# A nanobody against a Sigma-70-like protein from Dinghuibacter

The surface this nanobody covers is a largely hydrophobic patch of helices, edged by charged side chains and a proline-rich loop. It belongs to a Sigma-70-like protein from Dinghuibacter, and the sequence may represent just one domain.

Target: MPDGQLVALLVKGDFAAYGQLIRRHQLLINKLGFVLTGDRKRASELVVATLMVLWTEREKVKDTIPFPCYLLELIVRLHKRNPPYLSDN

Starting nanobody: QVQLVESGGGLVQAGGSLRLSCAASGFTSFVWRMEWYRQAPGKEREGVALITGDGHGTRYADSVKGRFTISRDNAKNTVYLQMNSLKPEDTAVYYCNVVTVDSILGFGQYWGQGTQVTVSA

Structure prediction before any mutation:
């Protein structure tokens, strides 16, 4: 199923479509998390936060750009907005 | 309008118990985590306990582990700190901190005004 169809289902609250999008793009988002943070623990926290926001704001997901581009926009925005990482005691 | 309402502080004898509450309201963003901090006179503010909003779990400072328990009422967006076996060194102002996240503002932090806990010998 193309990303566009999975996004349409995600917007309607389809948890299975959310899971398929995550699995399909997991290597990409994990790499983005590491490139942005330089640290495995911070990358994991940033990725989890990004995926949580993707789900909770699923009705706002853009369907006018490729889904990987939307993920990039989202994770970069979260990273730039002063993340309080758990691993930074 | 974001509001944090802290309650439950007071004076208690050593060995006693108190329960702190922090009711969080007015948030339109996802509550990522809720935390308790404390600051004793002449000392730096320190983390006491945290609980994640998405089920990552709980964490405690070593000095309170086994004595304090953080919990959350998801329906009320309220976090609790149960403080048992209190010691004079637990005397401090206790602060609630709420961390939010959304796609527009990213992460946000909000602090309560603090509640005094005084433990007498």
């Amino acid at each position: 199923m193309p990303d566009g169809q999975l996004v349409a289902l995600l917007v309607k609250g389809d948890f299975a479509a959310y899971g398929q999008l995550i699995r399909r793009h997991q290597l990409l988002i994990n790499k983005l998390g590491f490139v942005l943070t330089g640290d495995r623990k911070r990358a994991s926290e940033l990725v989890v936060a990004t995926l949580m926001v993707l789900w909770t704001e699923r009705e706002k997901v853009k369907d006018t750009i490729p889904f990987p581009c939307y993920l990039l926009e989202l994770i970069v925005r979260l990273h730039k907005r002063n993340p309080p990482y758990l691993s930074d005691n | 309008q974001v509001q944090l309402v802290e309650s439950g502080g007071g004076l208690v004898q050593a060995g006693g118990s108190l329960r702190l509450s922090c009711a969080a309201s007015g948030f339109t963003s996802f509550v990522w985590r809720m935390e308790w901090y404390r600051q004793a006179p002449g000392k730096e503010r320190e983390g006491v306990a945290l609980i994640t909003g998405d089920g990552h779990g709980t964490r405690y400072a070593d000095s309170v582990k086994g004595r304090f328990t953080i919990s959350r009422d998801n329906a009320k967006n309220t976090v609790y700190l149960q403080m048992n076996s209190l010691k004079p060194e637990d005397t401090a102002v206790y602060y609630c901190n709420v961390v939010t996240v959304d796609s527009i503002l990213g992460f946000g932090q909000y602090w309560g005004q603090g509640t005094q806990v005084t433990v007498s010998a």

Numbering runs sequentially along each chain, without an antibody numbering scheme. All structures and binding outcomes here come from computation, not measurement. Each step mutates the binder and is compared with the baseline, the best design so far.

## CDR3 and the helical face

Problem: The binder's Ser103 hydrogen-bonds through its backbone to the target's Glu57 and Arg77, and through its side chain to Glu57. What happens to binding with Ser103→Tyr?

Solution: Binding is predicted to deteriorate sharply, and no reliable pose emerges. A large ring probably cannot place its hydroxyl where serine does.

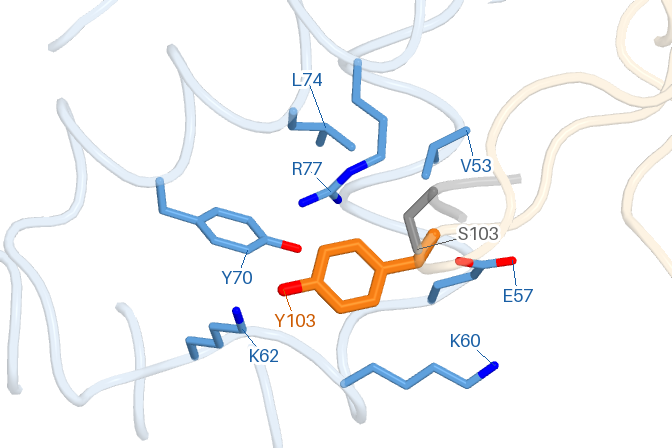
Ser103→Tyr near the target's Glu57 and Arg77, with the old side chain gray, the new one orange and target residues blue. Only one of the repeated predictions is pictured each time, with dashes for its possible hydrogen bonds; some don't hold up in repeat predictions, and the text doesn't count them.

Problem: Val101 rests against the target's Val53 and Leu78. Is Val101→Phe a gain, a loss or a wash?

Solution: A large predicted loss, with the binder's placement uncertain. Phenylalanine is also hydrophobic, but may be too big for this space.

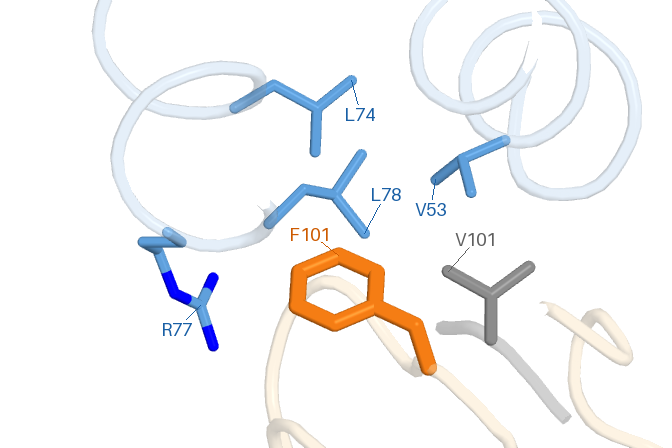
Val101→Phe with the target's Val53, Leu74, Arg77 and Leu78.

Problem: Val101 meets the target's Val53 and Leu78, while Leu105 grazes its Arg81. How does Val101→Leu/Leu105→Phe affect affinity?

Solution: Predicted affinity falls steeply, and no dependable complex results. Both side chains grow, so crowding is plausible, but neither mutation can be singled out.

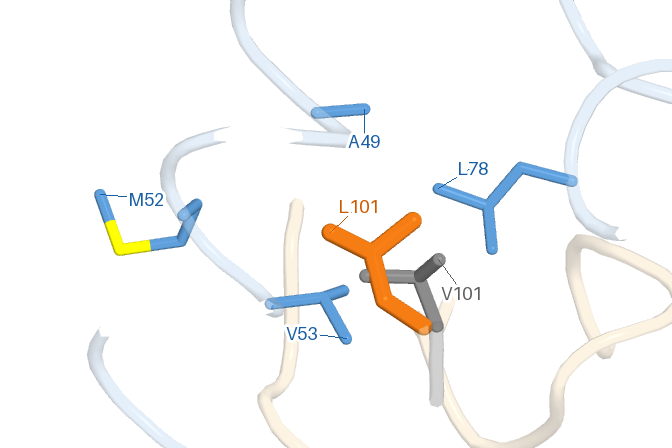
Val101→Leu, overlaid on the baseline pose, with the target's Ala49, Met52, Val53 and Leu78.

Problem: Would Leu105→Gly, removing a side chain from a residue that only brushes the target's Arg81, be a gain or a loss?

Solution: A heavy loss in the prediction, without a trustworthy pose. So light a contact hardly explains it. Glycine may make CDR3 too flexible.

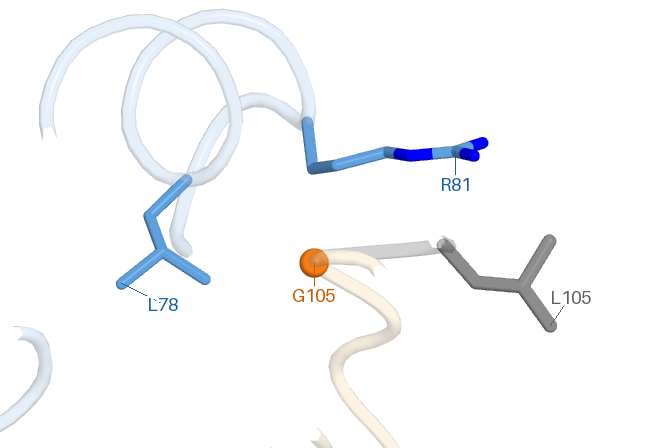
Leu105→Gly with the target's Leu78 and Arg81.

Problem: What does Ser103→Gly do to the bound state, given serine's hydrogen bonds to the target's Glu57 and Arg77?

Solution: The modelled bound state is strongly destabilised, its geometry unresolved. Glycine cannot crowd anything, so the missing hydroxyl or a looser backbone is the likelier cause.

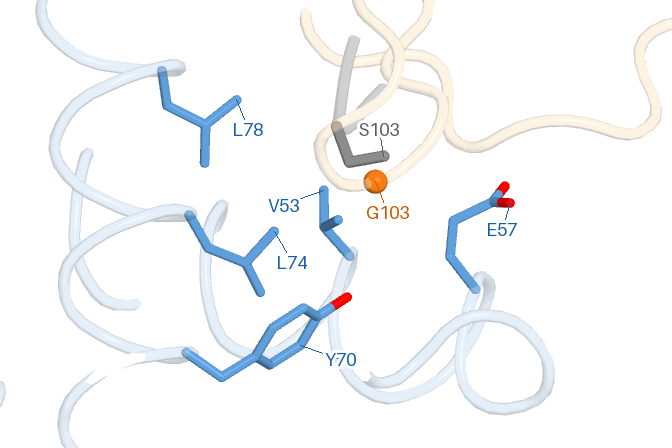
Ser103→Gly with the target's Val53, Glu57 and Leu74.

## CDR3 and the edges of the patch

Problem: Val99 lies against Pro84 in the target's loop. What happens to binding with Val99→Tyr?

Solution: Binding is expected to become far weaker, and the binder finds no convincing position. Aromatic rings often pack well on proline, but this one's polar tip may be poorly accommodated.

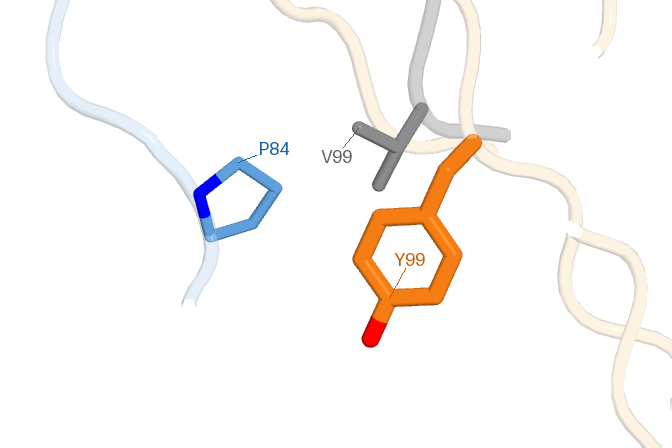
Val99→Tyr beside the target's Pro84.

Problem: Asp102 sits near the target's Glu57, two negative charges together. Is Asp102→Arg a gain, a loss or a wash?

Solution: A large computed loss, with no credible pose, although opposite charges should attract. The contacts do not explain this. Perhaps aspartate shapes the loop, or arginine is repelled by the target's nearby Lys60.

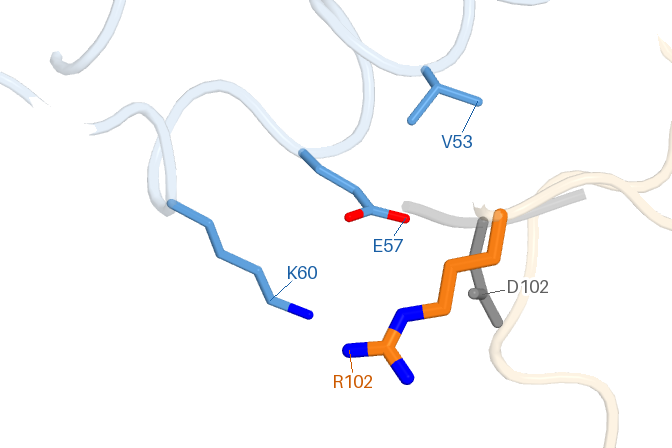
Asp102→Arg, overlaid on the baseline pose, with the target's Val53, Glu57 and Lys60.

Problem: With Val101 on the target's Val53 and Leu78, and Asp102 near its Glu57, how does Val101→Leu/Asp102→Arg affect affinity?

Solution: Predicted affinity drops greatly, and the docking is unreliable. Arginine alone has the same effect, so we learn only that leucine does not rescue it.

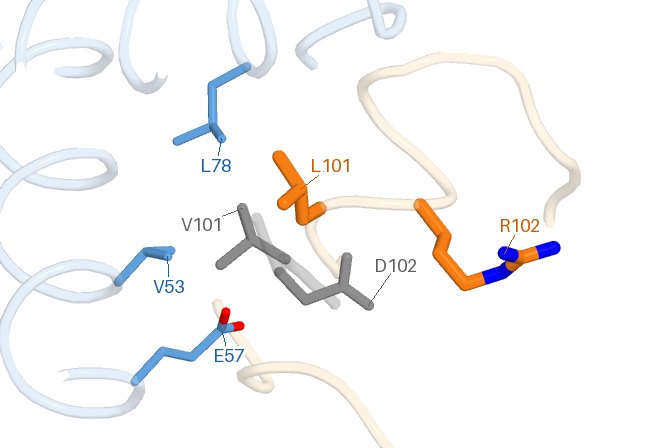
Val101→Leu/Asp102→Arg, overlaid on the baseline pose, with the target's Val53, Glu57 and Leu78.

Problem: Phe107 nestles among the target's Ala49, Leu78, Pro83 and Pro84. Would Phe107→Trp be a gain or a loss?

Solution: A predicted gain, and this becomes the baseline. Tryptophan still packs against Ala49 and both prolines, reaches Arg81, and now hydrogen-bonds to the backbone of Leu78. Its broader ring and its NH donor, which phenylalanine lacks, probably both help.

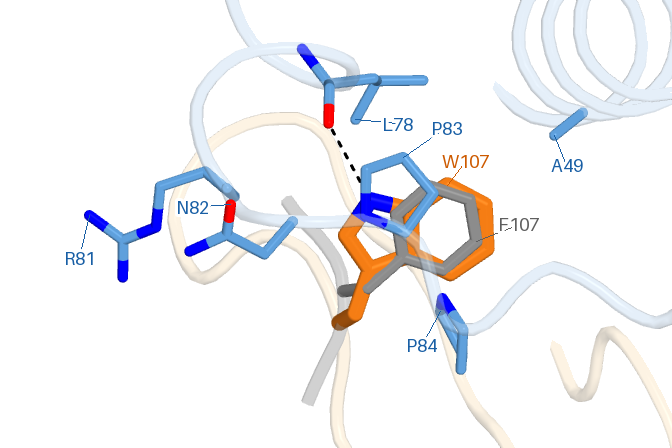
Phe107→Trp with the target's Ala49, Leu78, Arg81, Pro83 and Pro84.

Problem: Ser103 retains its bonds to the target's Glu57 and Arg77. How does Ser103→Trp change the bound state?

Solution: It is severely destabilised in the model, leaving no clear pose. Tryptophan can donate a hydrogen bond, but probably not within serine's tight geometry.

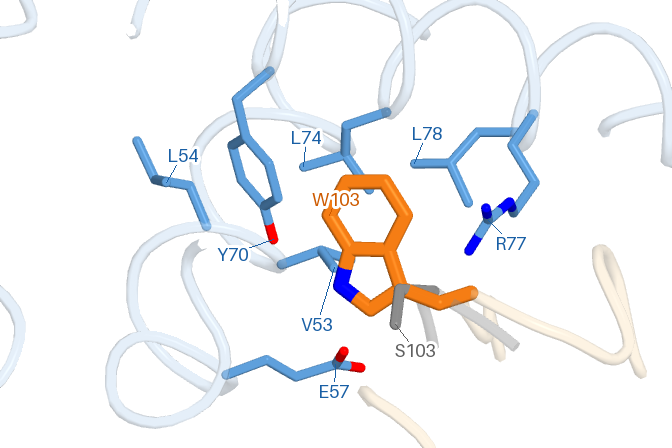
Ser103→Trp, overlaid on the baseline pose, with the target's Glu57, Leu74 and Arg77.

Problem: Ile104 skims the target's Lys60 and Arg81, and in this baseline Leu105 makes a backbone hydrogen bond to Arg81. What happens to binding with Ile104→Leu/Leu105→Glu?

Solution: Binding is predicted to improve, and both mutations join the baseline. Each new residue only grazes Arg81, and the backbone bond from position 105 is gone, so the contacts do not explain the gain. Glutamate may suit the positive surroundings, but the two effects cannot be separated.

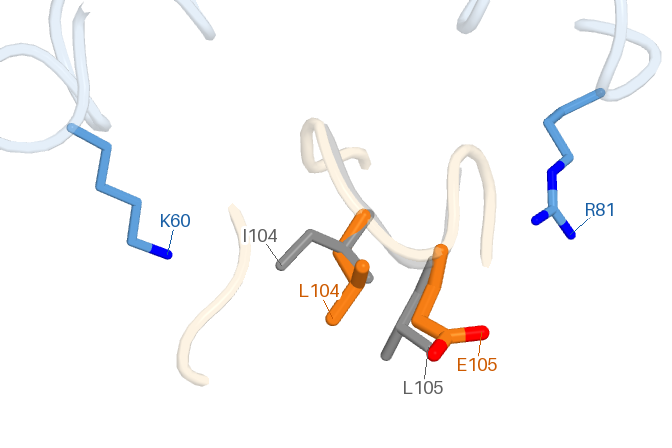
Ile104→Leu/Leu105→Glu with the target's Lys60 and Arg81.

## CDR1 and CDR3 across the site

Problem: Phe30, in CDR1, covers the target's Met52 and Thr56, while Ser103 bonds to its Glu57 and Arg77. Is Phe30→Leu/Ser103→Tyr a gain, a loss or a wash?

Solution: A major predicted loss, with no settled pose. Tyrosine at 103 is already damaging alone, so leucine at 30 cannot be judged.

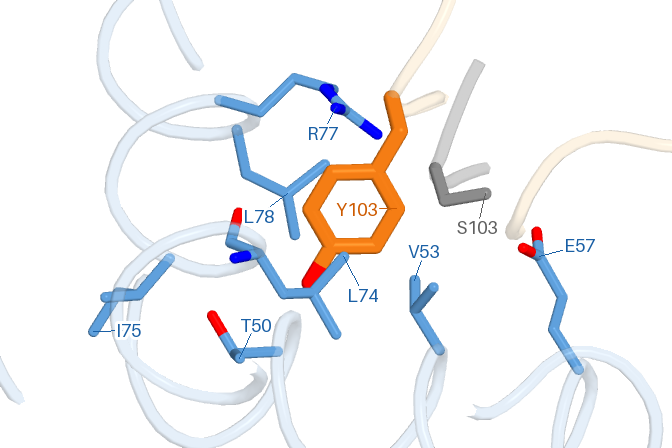
Ser103→Tyr, overlaid on the baseline pose, with the target's Val53, Glu57 and Arg77.

Problem: Trp107 contacts the target's Ala49, Arg81, Pro83 and Pro84 and bonds to the Leu78 backbone. How does Trp107→Leu affect affinity?

Solution: Computed affinity decreases sharply, and the complex becomes uncertain. Phenylalanine holds a pose here without that hydrogen bond, so the missing aromatic surface is probably the main cost.

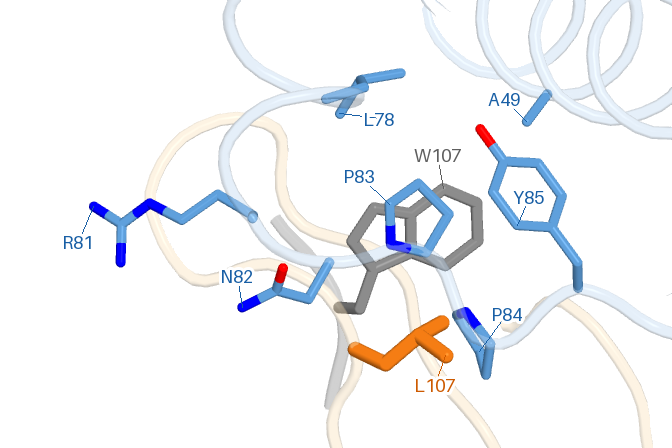
Trp107→Leu, overlaid on the baseline pose, with the target's Ala49, Leu78, Pro83 and Pro84.

Problem: Val99 now makes only slight contact with the target's Pro84. Would Val99→Phe be a gain or a loss?

Solution: Neither, by prediction, so valine stays. The ring packs against Pro84, and the binder's Trp32 gains contact with the target's Glu45, to no clear benefit. Since a ring fits, the earlier tyrosine result may reflect its hydroxyl or the different baseline.

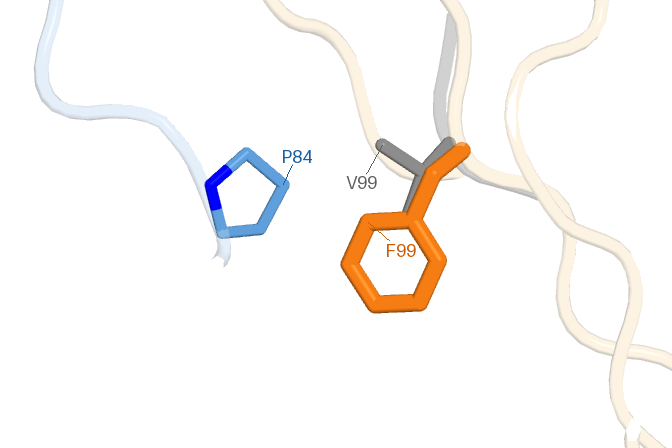
Val99→Phe beside the target's Pro84.

Problem: What does Ser103→Leu, at the residue bonded to the target's Glu57 and Arg77, do to the bound state?

Solution: The predicted bound state is greatly destabilised, with no placement to trust. Leucine adds bulk and has no hydroxyl to offer Glu57, and either could matter.

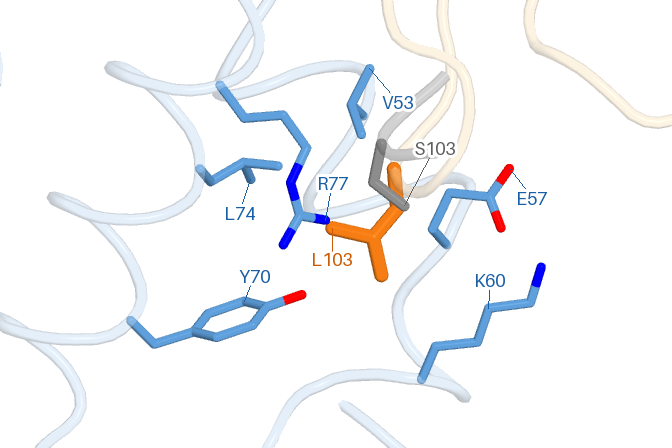
Ser103→Leu with the target's Val53, Glu57 and Arg77.

Problem: Phe30 lies on the target's Met52 and Thr56. What happens to binding with Phe30→Tyr?

Solution: Modelled binding improves, and tyrosine enters the baseline. It keeps Met52, no longer packs on Thr56 and shows no new hydrogen bond, so the contacts leave the gain unexplained. A more polar ring may suit a partly exposed position.

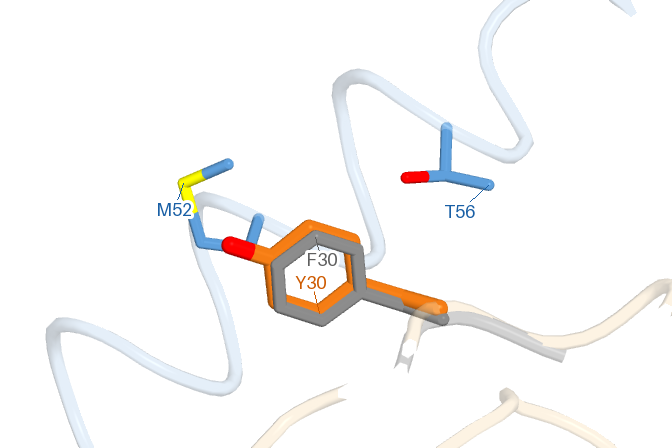
Phe30→Tyr with the target's Met52 and Thr56.

## The CDR3 tip

Problem: Val101 packs against the target's Val53 and Leu78, and Ser103 bonds to its Glu57 and Arg77. Is Val101→Leu/Ser103→Gly a gain, a loss or a wash?

Solution: A large predicted loss, and the pose shifts. Leu101 meets Ala49, Met52 and Val53 but leaves Leu78, while Gly103 makes only faint contacts in place of serine's hydrogen bonds.

The binder's Trp32 gains the target's Met52, and Leu104 gains its Glu57 and Lys60. The binder's Arg59 loses its bond to the target's Leu86 backbone, and Asp102 moves away from Glu57. The new packing seems a poor trade for the hydrogen bonds, though the mutations cannot be weighed separately.

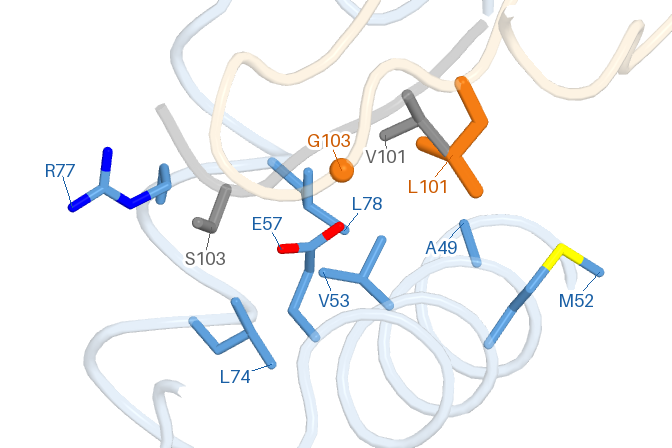
Val101→Leu/Ser103→Gly with the target's Ala49, Met52, Val53, Glu57, Arg77 and Leu78.

Problem: In this baseline, the backbone of Leu104 hydrogen-bonds to the target's Arg81. How does Leu104→Asn affect affinity?

Solution: Predicted affinity does not change discernibly, and leucine stays. Asparagine keeps the same bond, probably because a backbone contact depends little on the side chain.

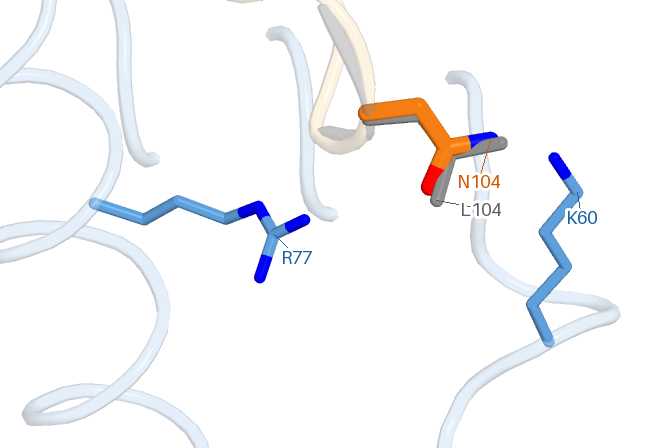
Leu104→Asn with the target's Lys60 and Arg77.

Problem: Would Val101→Met, at the residue touching the target's Val53 and Leu78, be a gain or a loss?

Solution: A large loss is predicted. Methionine keeps Val53 and reaches Ala49 but gives up Leu78. Compact, branched valine seems to fit between the helices in a way that larger side chains do not.

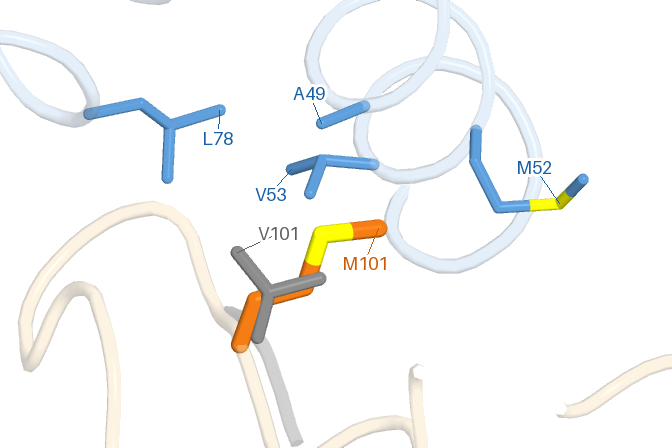
Val101→Met with the target's Ala49, Met52, Val53 and Leu78.

## The whole interface

The best design carries Phe30→Tyr/Ile104→Leu/Leu105→Glu/Phe107→Trp. It is predicted to bind far better than the starting nanobody, with a confidently modelled interface.

Final nanobody: QVQLVESGGGLVQAGGSLRLSCAASGFTSYVWRMEWYRQAPGKEREGVALITGDGHGTRYADSVKGRFTISRDNAKNTVYLQMNSLKPEDTAVYYCNVVTVDSLEGWGQYWGQGTQVTVSA

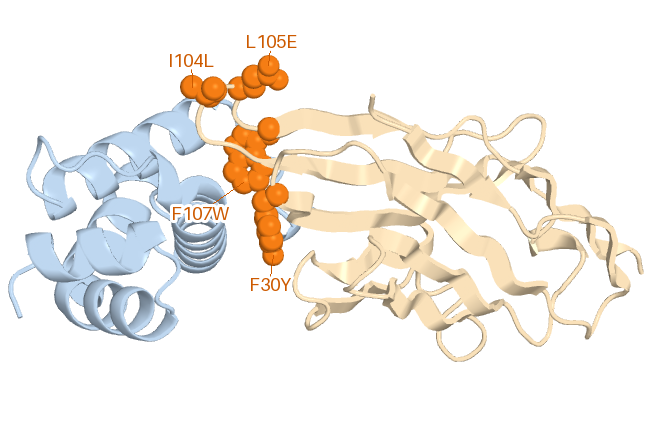
The final complex, with the target pale blue, the binder pale orange and side chains that differ from the start as orange spheres.

The predictions favor a closely fitted CDR3. It needs compact valine at 101 against the target's Val53 and Leu78, and serine at 103 for hydrogen bonds to Glu57 and Arg77. Position 107 wants a large aromatic, preferably tryptophan, which packs on Ala49, Arg81, Pro83 and Pro84 and bonds to the Leu78 backbone.

Around this core, the predictions favor tyrosine at 30 on the target's Met52, and leucine at 104 paired with glutamate at 105 near its Arg81. Position 104 also accepts asparagine, and 99 accepts phenylalanine. The binder's Trp32 covers the target's Val48 and Ala49, while its Arg33, Leu50 and Arg59 hold the stretch around Pro84 and Leu86, though none of these four is tested by mutation.

The predictions argue against larger side chains at 101, glycine or bulky residues at 103, leucine at 107, glycine at 105 and tyrosine at 99. They also favor keeping aspartate at 102 over arginine, despite the like charge on the target's Glu57.